Changes to a nanobody against holo-[acyl-carrier-protein] synthase

The target, bacterial holo-[acyl-carrier-protein] synthase: MVRGIGNDIIEMERIRKALEKNSRFFTKLFTPREQEYLRSRKDFVQAVAGRFAAKEAVAKALGTGFRSFGMADIEILGDDIGKPVVLLSEKVRSAVKGGEDLQVMVTISHSRDHALATALAMEEVSH

The starting nanobody, numbered sequentially rather than by an antibody scheme: QVQLQESGGGLVQAGGSLRLSCAASGNSRVINAMGWYRQAPGKEREFVAAIYPGGDTAYADSVKGRFTISRDNAKNTVYLQMNSLKPEDTAVYYCASLVYGYWGQGTQVTVSS

Co-folded model of the target and the binder:
């Protein structure tokens, strides 16, 4: 059952400037596993922009913003083929009604100058 | 037009040391966020070390305590000091600008047992 949908768009240059200005932008908003994954990507700024947009999109799909939890609480990794996988911390699940059954999917697209993400929040459905 | 040029590679015996240099030409902001990566034959390129704006650093677990990244802004250069080298450290080492996507051509490091 669909609970919400969200999207976000961000300029690559805004992310580049943030990364140049303050190391804490990268190290505080992303988990150590995310940081390792992102450093391995061919285009670091594009990868960070995509994940940043994805976290914003997820928060919008949940209807919460980042009031009760931070961006690092929405962990977005890649599977074996590079598809984004959303992992929600217990803090996120506790902040959302029915959060134990929550499943979130995300897709990320890029143009030359922007990253776009769309997130779909769903209640997990048994057989 | 930015170019990154690695130097300082070579052949060294296990337990030895090497210091790699990465000189950046052009835009001085290139070295604000820099990384070292390495690629051994038949393996994927892997992260080694990074230095961020403000001087914070990160290291791969396999090199912690043995390798040190540093930056000299006056020379527009980033260094990788490699101590206690092991045969497993044998690879081509690349420097990269994390936020601008520039890569050097690489320098070979070979550690013999």
């Amino acid at each position: 059952m669909v609970r919400g949908i969200g999207n976000d768009i961000i300029e690559m240059e805004r992310i580049r400037k943030a990364l140049e200005k303050n190391s804490r932008f990268f190290t505080k908003l992303f988990t150590p596993r995310e940081q390792e994954y992102l450093r391995s990507r061919k285009d670091f700024v594009q990868a960070v922009a995509g994940r940043f947009a994805a976290k914003e999109a997820v928060a919008k799909a949940l209807g919460t913003g980042f009031r009760s939890f931070g961006m690092a609480d929405i962990e977005i990794l890649g599977d074996d083929i590079g598809k984004p996988v959303v992992l929600l911390s217990e803090k996120v699940r506790s902040a959302v009604k029915g959060g134990e059954d929550l499943q979130v999917m995300v897709t990320i697209s890029h143009s030359r100058d922007h990253a776009l993400a769309t997130a779909l929040a769903m209640e997990e459905v048994s057989h | 037009q930015v170019q990154l040029q690695e130097s300082g590679g070579g052949l060294v015996q296990a337990g030895g040391s090497l210091r790699l240099s990465c000189a950046a030409s052009g835009n001085s902001r290139v070295i604000n966020a820099m990384g070292w990566y390495r690629q051994a034959p038949g393996k994927e390129r892997e992260f080694v070390a990074a230095i961020y704006p403000g001087g914070d650093t990160a290291y791969a677990d396999s090199v912690k305590g043995r390798f040190t990244i540093s930056r000299d802004n006056a020379k527009n250069t980033v260094y990788l000091q490699m101590n206690s080298l092991k045969p497993e450290d044998t690879a081509v080492y690349y420097c990269a600008s994390l936020v601008y996507g520039y890569w050097g051509q690489g320098t070979q490091v070979t550690v013999s047992s």

All structures and outcomes here come from computational predictions of the complex, not from measurements.

Trial 1. Y52L replaces a tyrosine in the binder's CDR2 loop that packs against target Phe26 and hydrogen-bonds to target Arg39. The variant ranks far worse than the starting design and cannot be placed reliably on the target. Leucine is hydrophobic but shorter, with neither ring nor hydroxyl, so it probably cannot serve both an aromatic and a polar partner.

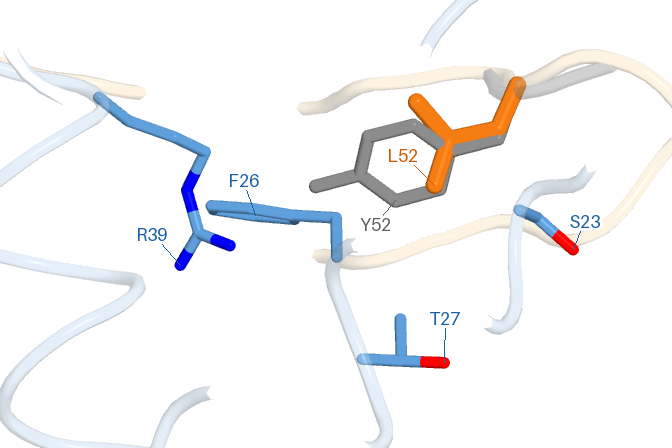
Y52L laid onto the earlier pose near target Ser23, Phe26, Thr27 and Arg39, with the old side chain gray, the new one orange and target residues blue. The close-ups each come from a single predicted structure, whose polar contacts are dashed; the text counts only contacts that most of the models share.

Trial 2. P53F and D56Y bring aromatic rings into CDR2, where Pro53 rests against target Glu20 and Asp56 hydrogen-bonds to target Ser23. The pair is predicted to be damaging, and no dependable model of the complex emerges. The added bulk may crowd the target loop around Ser23, though either change could be responsible.

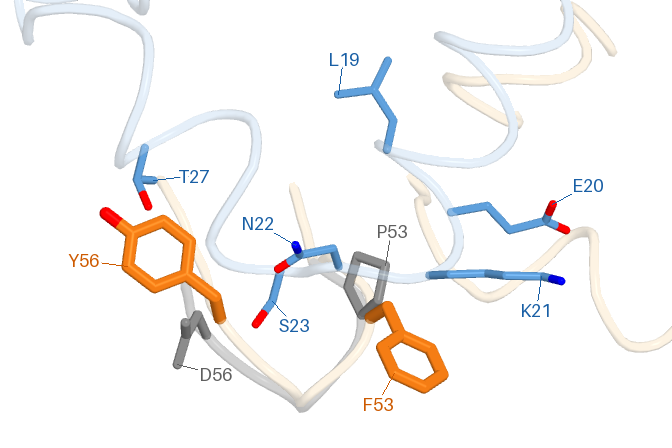
P53F and D56Y beside target residues Leu19 to Ser23 and Thr27.

Trial 3. Y52A and Y100H alter two binder tyrosines. Tyr52 contacts target Phe26 and Arg39, while Tyr100, in CDR3, lies against target Glu20 and hydrogen-bonds to it. The design ranks worse, and its placement is uncertain. Alanine gives up nearly all of the side chain at 52, and histidine may be too short to reproduce the bond made at 100.

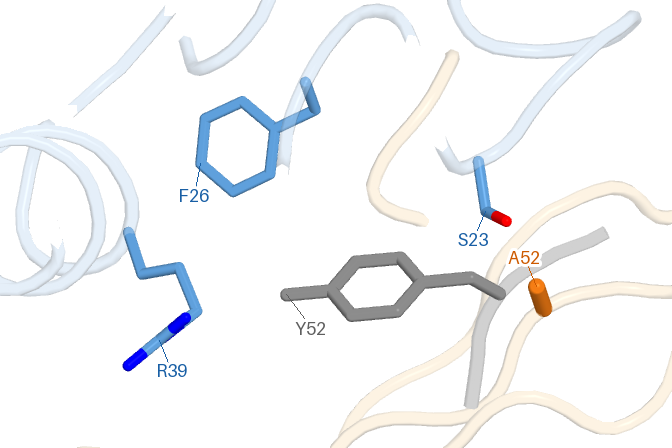
Y52A laid onto the earlier pose, with target Ser23, Phe26 and Arg39.

Trial 4. R29E reverses the charge of a CDR1 residue that forms a salt bridge with target Glu20, and D56A removes the carboxylate that bonds to target Ser23. Together they rank worse, leaving no trustworthy structure to inspect. Repulsion between binder Glu29 and target Glu20 is plausible, but it cannot be separated from the loss of Asp56.

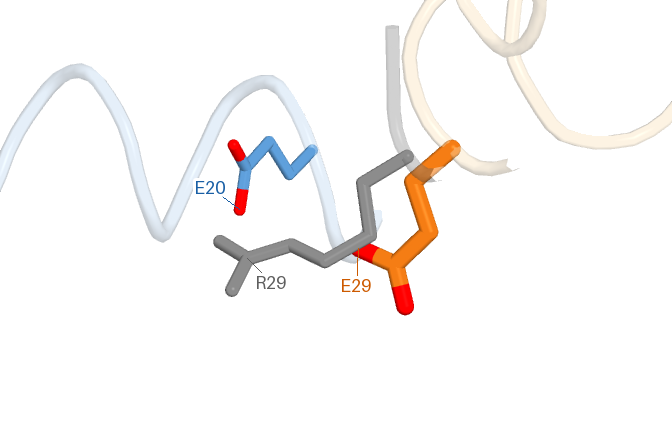
R29E and target Glu20.

Trial 5. R29P and A33N both fall in CDR1. Arg29 holds the salt bridge to target Glu20, whereas Ala33 has no consistent partner on the target. This combination ranks better and becomes the working design. Pro29 makes no lasting contact, but Asn33 hydrogen-bonds to the backbone of target Leu19. An amide suits an exposed backbone group, and the new bond may outweigh the lost salt bridge, although proline could also help by stiffening the loop.

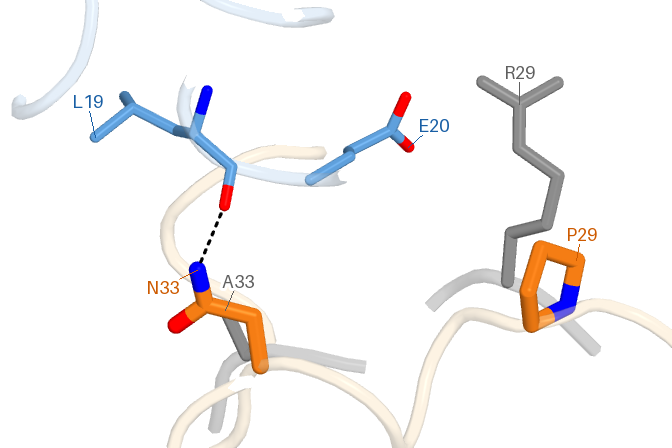
A33N and R29P near target Leu19 and Glu20.

Trial 6. Y100P replaces the CDR3 tyrosine, which in the working design packs against target Arg16 and Glu20 and hydrogen-bonds to the latter. The change is predicted to be severely damaging, and the nanobody finds no convincing position. Proline removes the aromatic ring and hydroxyl while restricting the backbone, so lost contacts and a distorted loop are both possible causes.

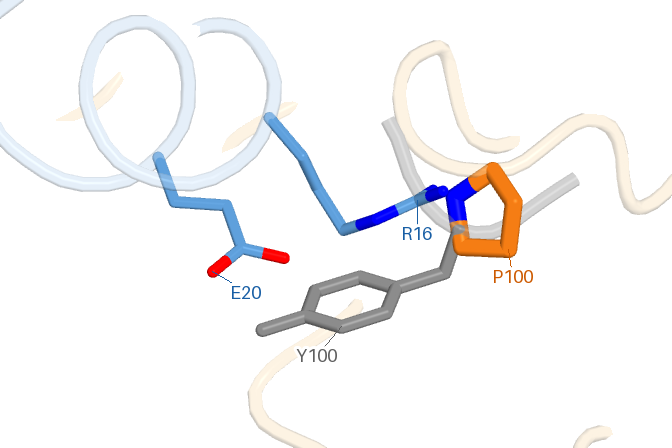
Y100P with target Arg16 and Glu20.

Trial 7. Y52M and P53W change neighbors in CDR2. Tyr52 now lies against target Ser23, Phe26 and Thr27 and still bonds to Arg39. Pro53 touches target Glu20 and Ser23, bonding to the serine through its own backbone. The variant ranks worse, with no reliable arrangement of the two chains. Methionine cannot replace the hydroxyl, and tryptophan, like phenylalanine before it, may be too large for position 53.

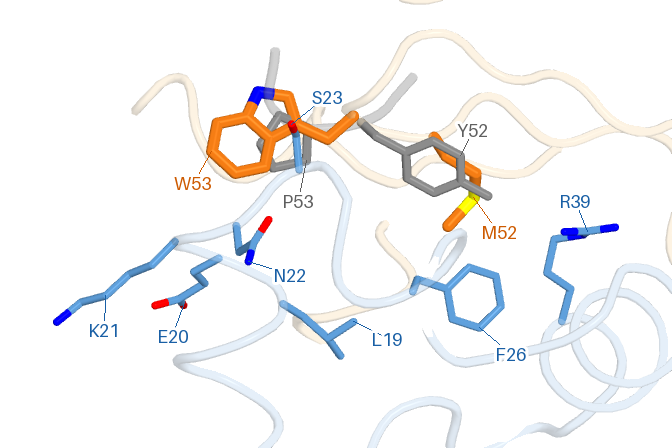
P53W and Y52M with target Leu19 to Ser23, Phe26 and Arg39.

Trial 8. Y52F keeps the ring that meets target Ser23, Phe26 and Thr27 but drops the hydroxyl that can bond to Arg39. Alongside it, L98H replaces a CDR3 leucine lying against target Phe44. A much worse ranking follows, and the modelled complex is too uncertain to interpret. The missing hydroxyl may matter, as may a more polar residue at a hydrophobic contact.

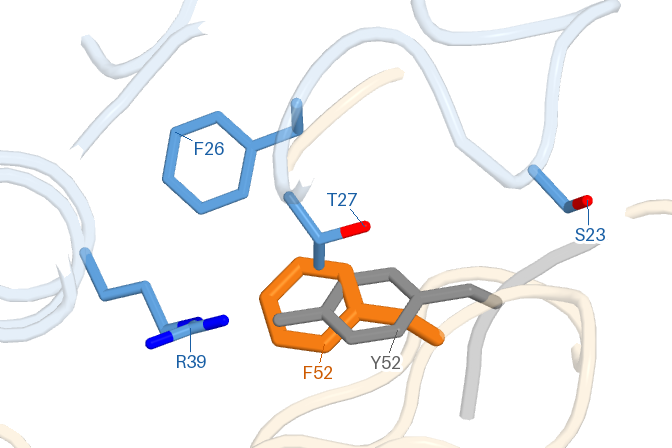
Y52F among target Ser23, Phe26, Thr27 and Arg39.

Trial 9. P53A trims the proline that packs against target Glu20 and Ser23 and makes a backbone hydrogen bond to Ser23. The change is predicted to be advantageous and joins R29P and A33N in the working design. Ala53 only grazes target Leu19, Asn22 and Ser23, but the contacts around it rearrange. Binder Asp56 leaves Ser23 to pack against and hydrogen-bond with target Thr27, Tyr52 also loses Ser23, and Val99 exchanges target Glu20 for Phe44. A smaller, less constrained residue probably lets the binder settle into a better fit.

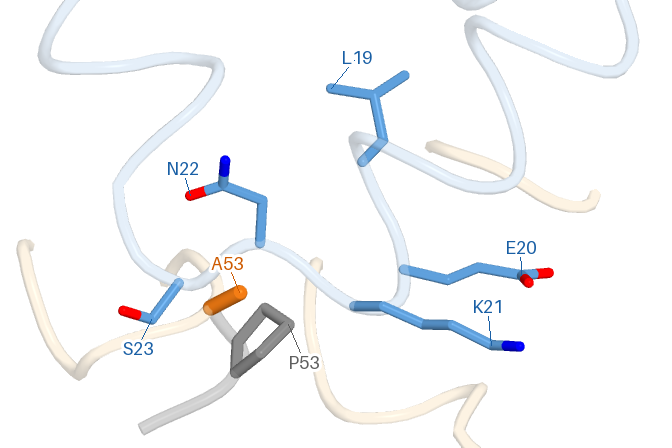
P53A beside target residues Leu19 to Ser23.

Trial 10. Y52M is paired with L98Q. Binder Tyr52 sits against target Phe26 and Thr27 and bonds to Arg39, while Leu98 touches target Phe44. The result ranks worse than the working design. Met52 packs against Ser23, Phe26 and Thr27 but lacks the bond to Arg39. Gln98 stays on Phe44 and adds a hydrogen bond to the Arg39 backbone. Elsewhere, Asp56 loses Thr27 and Val99 loses Phe44. The new bond apparently does not make up for these losses.

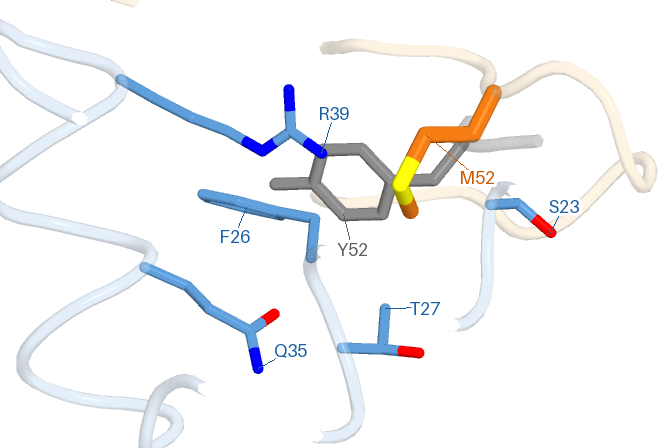
Y52M with target Ser23, Phe26, Thr27, Gln35 and Arg39.

Trial 11. P29R returns arginine to a CDR1 position where proline only brushes target Glu20, and N32H replaces an asparagine that hydrogen-bonds to the Glu20 backbone. The pair ranks far better, and both changes enter the working design. Arg29 packs against Glu20 and restores the salt bridge. His32 keeps the backbone bond and also rests against target Asn22. The backbone of binder Gly54 gains a bond to Asn22, while Val99 loses its packing against target Arg16. Charge pairing and a ring that both bonds and packs may each contribute. The result also suggests that the gain in trial 5 does not depend on Pro29.

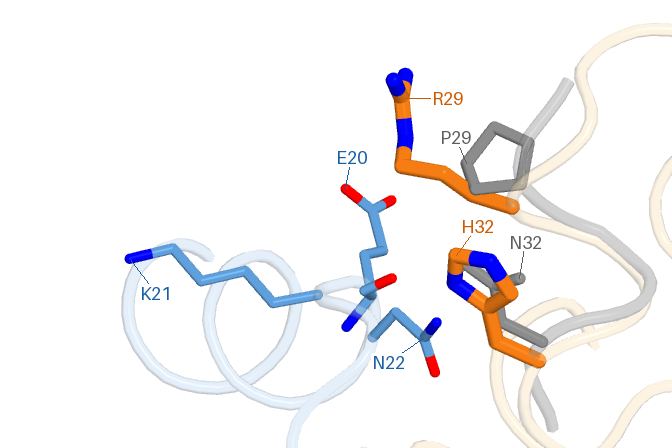
N32H and P29R near target Glu20, Lys21 and Asn22.

Trial 12. R29E and Y100F alter two partners of target Glu20: the arginine that forms the salt bridge and the tyrosine that hydrogen-bonds to it, both of which also pack against it. The prediction is for heavy damage. The nanobody shifts, so that Glu29 forms a salt bridge with target Arg39 and Phe100 packs against that same arginine. His32 and Asn33 lose their bonds to the target backbone, and Tyr52 loses Thr27. With less to hold it at Glu20, the binder seems to follow a new charge pairing at the expense of its wider fit.

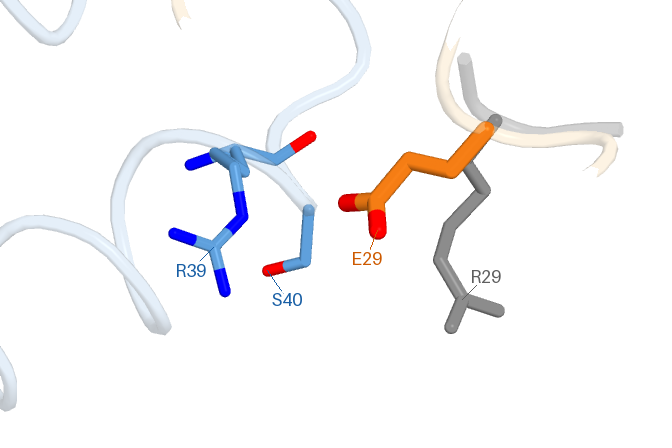
R29E near target Arg39 and Ser40, with the old binder laid onto the new pose.

Trial 13. Y52F and Y100M remove two hydroxyls. Binder Tyr52 bonds to target Arg39 while lying against Phe26 and Thr27, and Tyr100 both bonds to and packs against target Glu20. This variant ranks far worse and yields no credible binding geometry. Both replacements offer hydrophobic surface, which suggests that packing alone is insufficient at one or both positions.

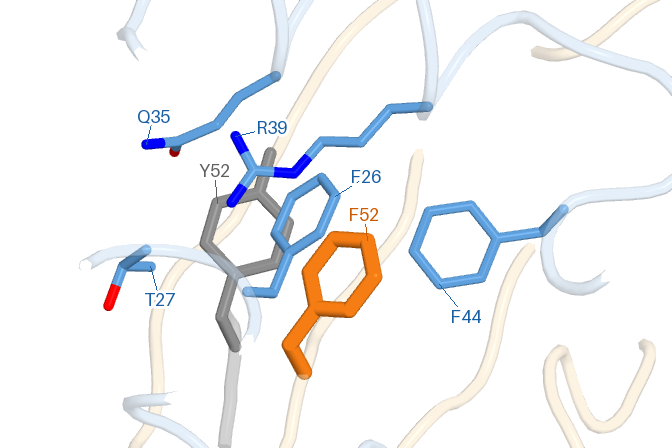
Y52F with target Phe26, Thr27, Gln35, Arg39 and Phe44.

Trial 14. A53S adds a hydroxyl to the CDR2 alanine, which lightly touches target Leu19 and the loop from Lys21 to Arg24. The design ranks much worse. Ser53 hydrogen-bonds to the backbones of Leu19 and Ser23, and its own backbone also bonds to Ser23. Binder Gly54 trades its bond to Asn22 for one to Ser23, Tyr52 regains Ser23, and Val99 regains packing against Arg16. However, Arg29 stops packing against Glu20, and His32 loses its bond to the Glu20 backbone. The new bonds may pull the loops out of their preferred alignment, so added hydrogen bonds need not improve an interface.

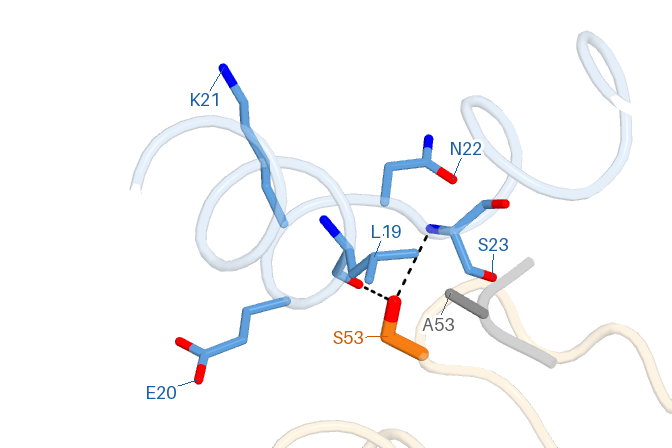
A53S beside target residues Leu19 to Ser23.

Trial 15. G54P replaces the CDR2 glycine whose backbone hydrogen-bonds to target Asn22 and Arg24, and Y100A cuts back the tyrosine that packs against and bonds to target Glu20. Together they are predicted to be highly damaging, with no well-defined complex. Proline lacks a backbone NH and cannot adopt many of glycine's conformations, while alanine has neither ring nor hydroxyl. Either could account for the result.

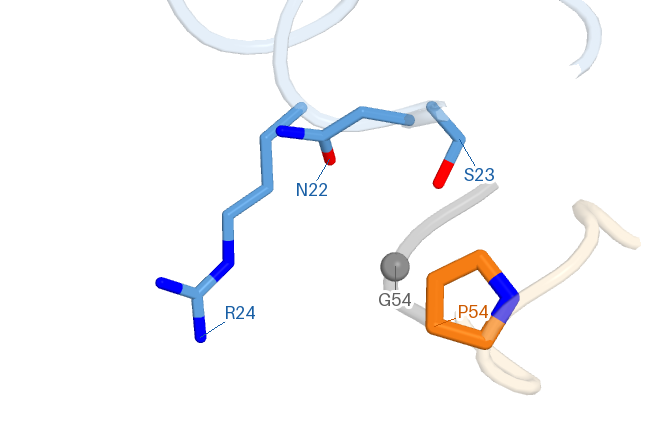
G54P with target Asn22, Ser23 and Arg24.

Trial 16. Y52K puts a flexible, positively charged side chain where tyrosine meets target Phe26 and Thr27 and bonds to Arg39. It ranks far worse, and the prediction settles on no reliable placement. Lysine probably packs less well against Phe26 and brings a like charge close to Arg39.

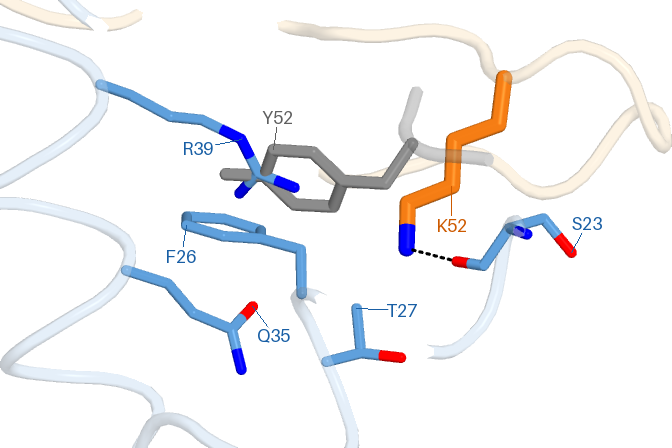
Y52K with target Ser23, Phe26, Thr27, Gln35 and Arg39.

The best design overall is the one from trial 11, which ranks far better than the start and has a confidently predicted interface. It carries N32H, A33N and P53A, with the original Arg29 restored.

Final sequence: QVQLQESGGGLVQAGGSLRLSCAASGNSRVIHNMGWYRQAPGKEREFVAAIYAGGDTAYADSVKGRFTISRDNAKNTVYLQMNSLKPEDTAVYYCASLVYGYWGQGTQVTVSS

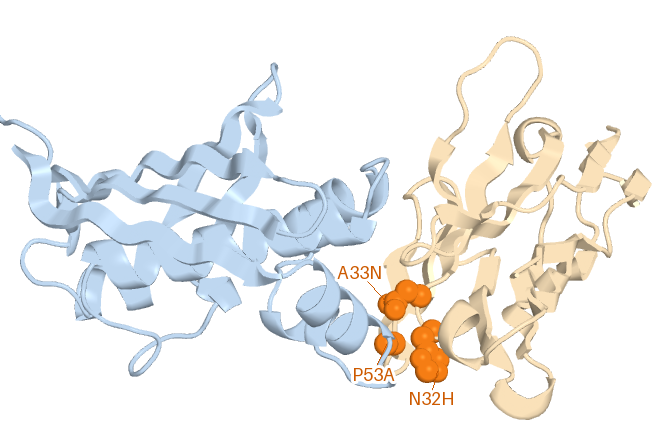
The whole final complex, with the target pale blue, the binder pale orange and side chains that differ from the start as orange spheres.

The predictions favor a binder that surrounds target Glu20 with complementary groups: a positive Arg29, the ring and hydroxyl of Tyr100, and His32 bonding to its backbone, with Asn33 bonding to the backbone of neighboring Leu19. In CDR2 they favor tyrosine at 52, which links target Phe26 and Thr27 with Arg39, followed by a small, nonpolar Ala53. Gly54 offers its backbone to target Asn22 and Arg24, and the acidic Asp56 forms a salt bridge with Arg24 and a hydrogen bond with Thr27. Hydrophobic side chains complete the modelled interface, with Leu98 on target Phe44, Val99 on Leu19, Phe44 and Val45, and framework Phe47 on Arg39. Val99 also bonds to target Arg16 through its backbone.

The clearest things to avoid, each ranking far worse on its own, are leucine or lysine at 52, serine at 53 and proline at 100. The predictions also disfavor glutamate at 29, large rings at 53, proline at 54, polar residues at 98, and the other replacements tried at 52, 56 and 100, although these appear only in paired changes.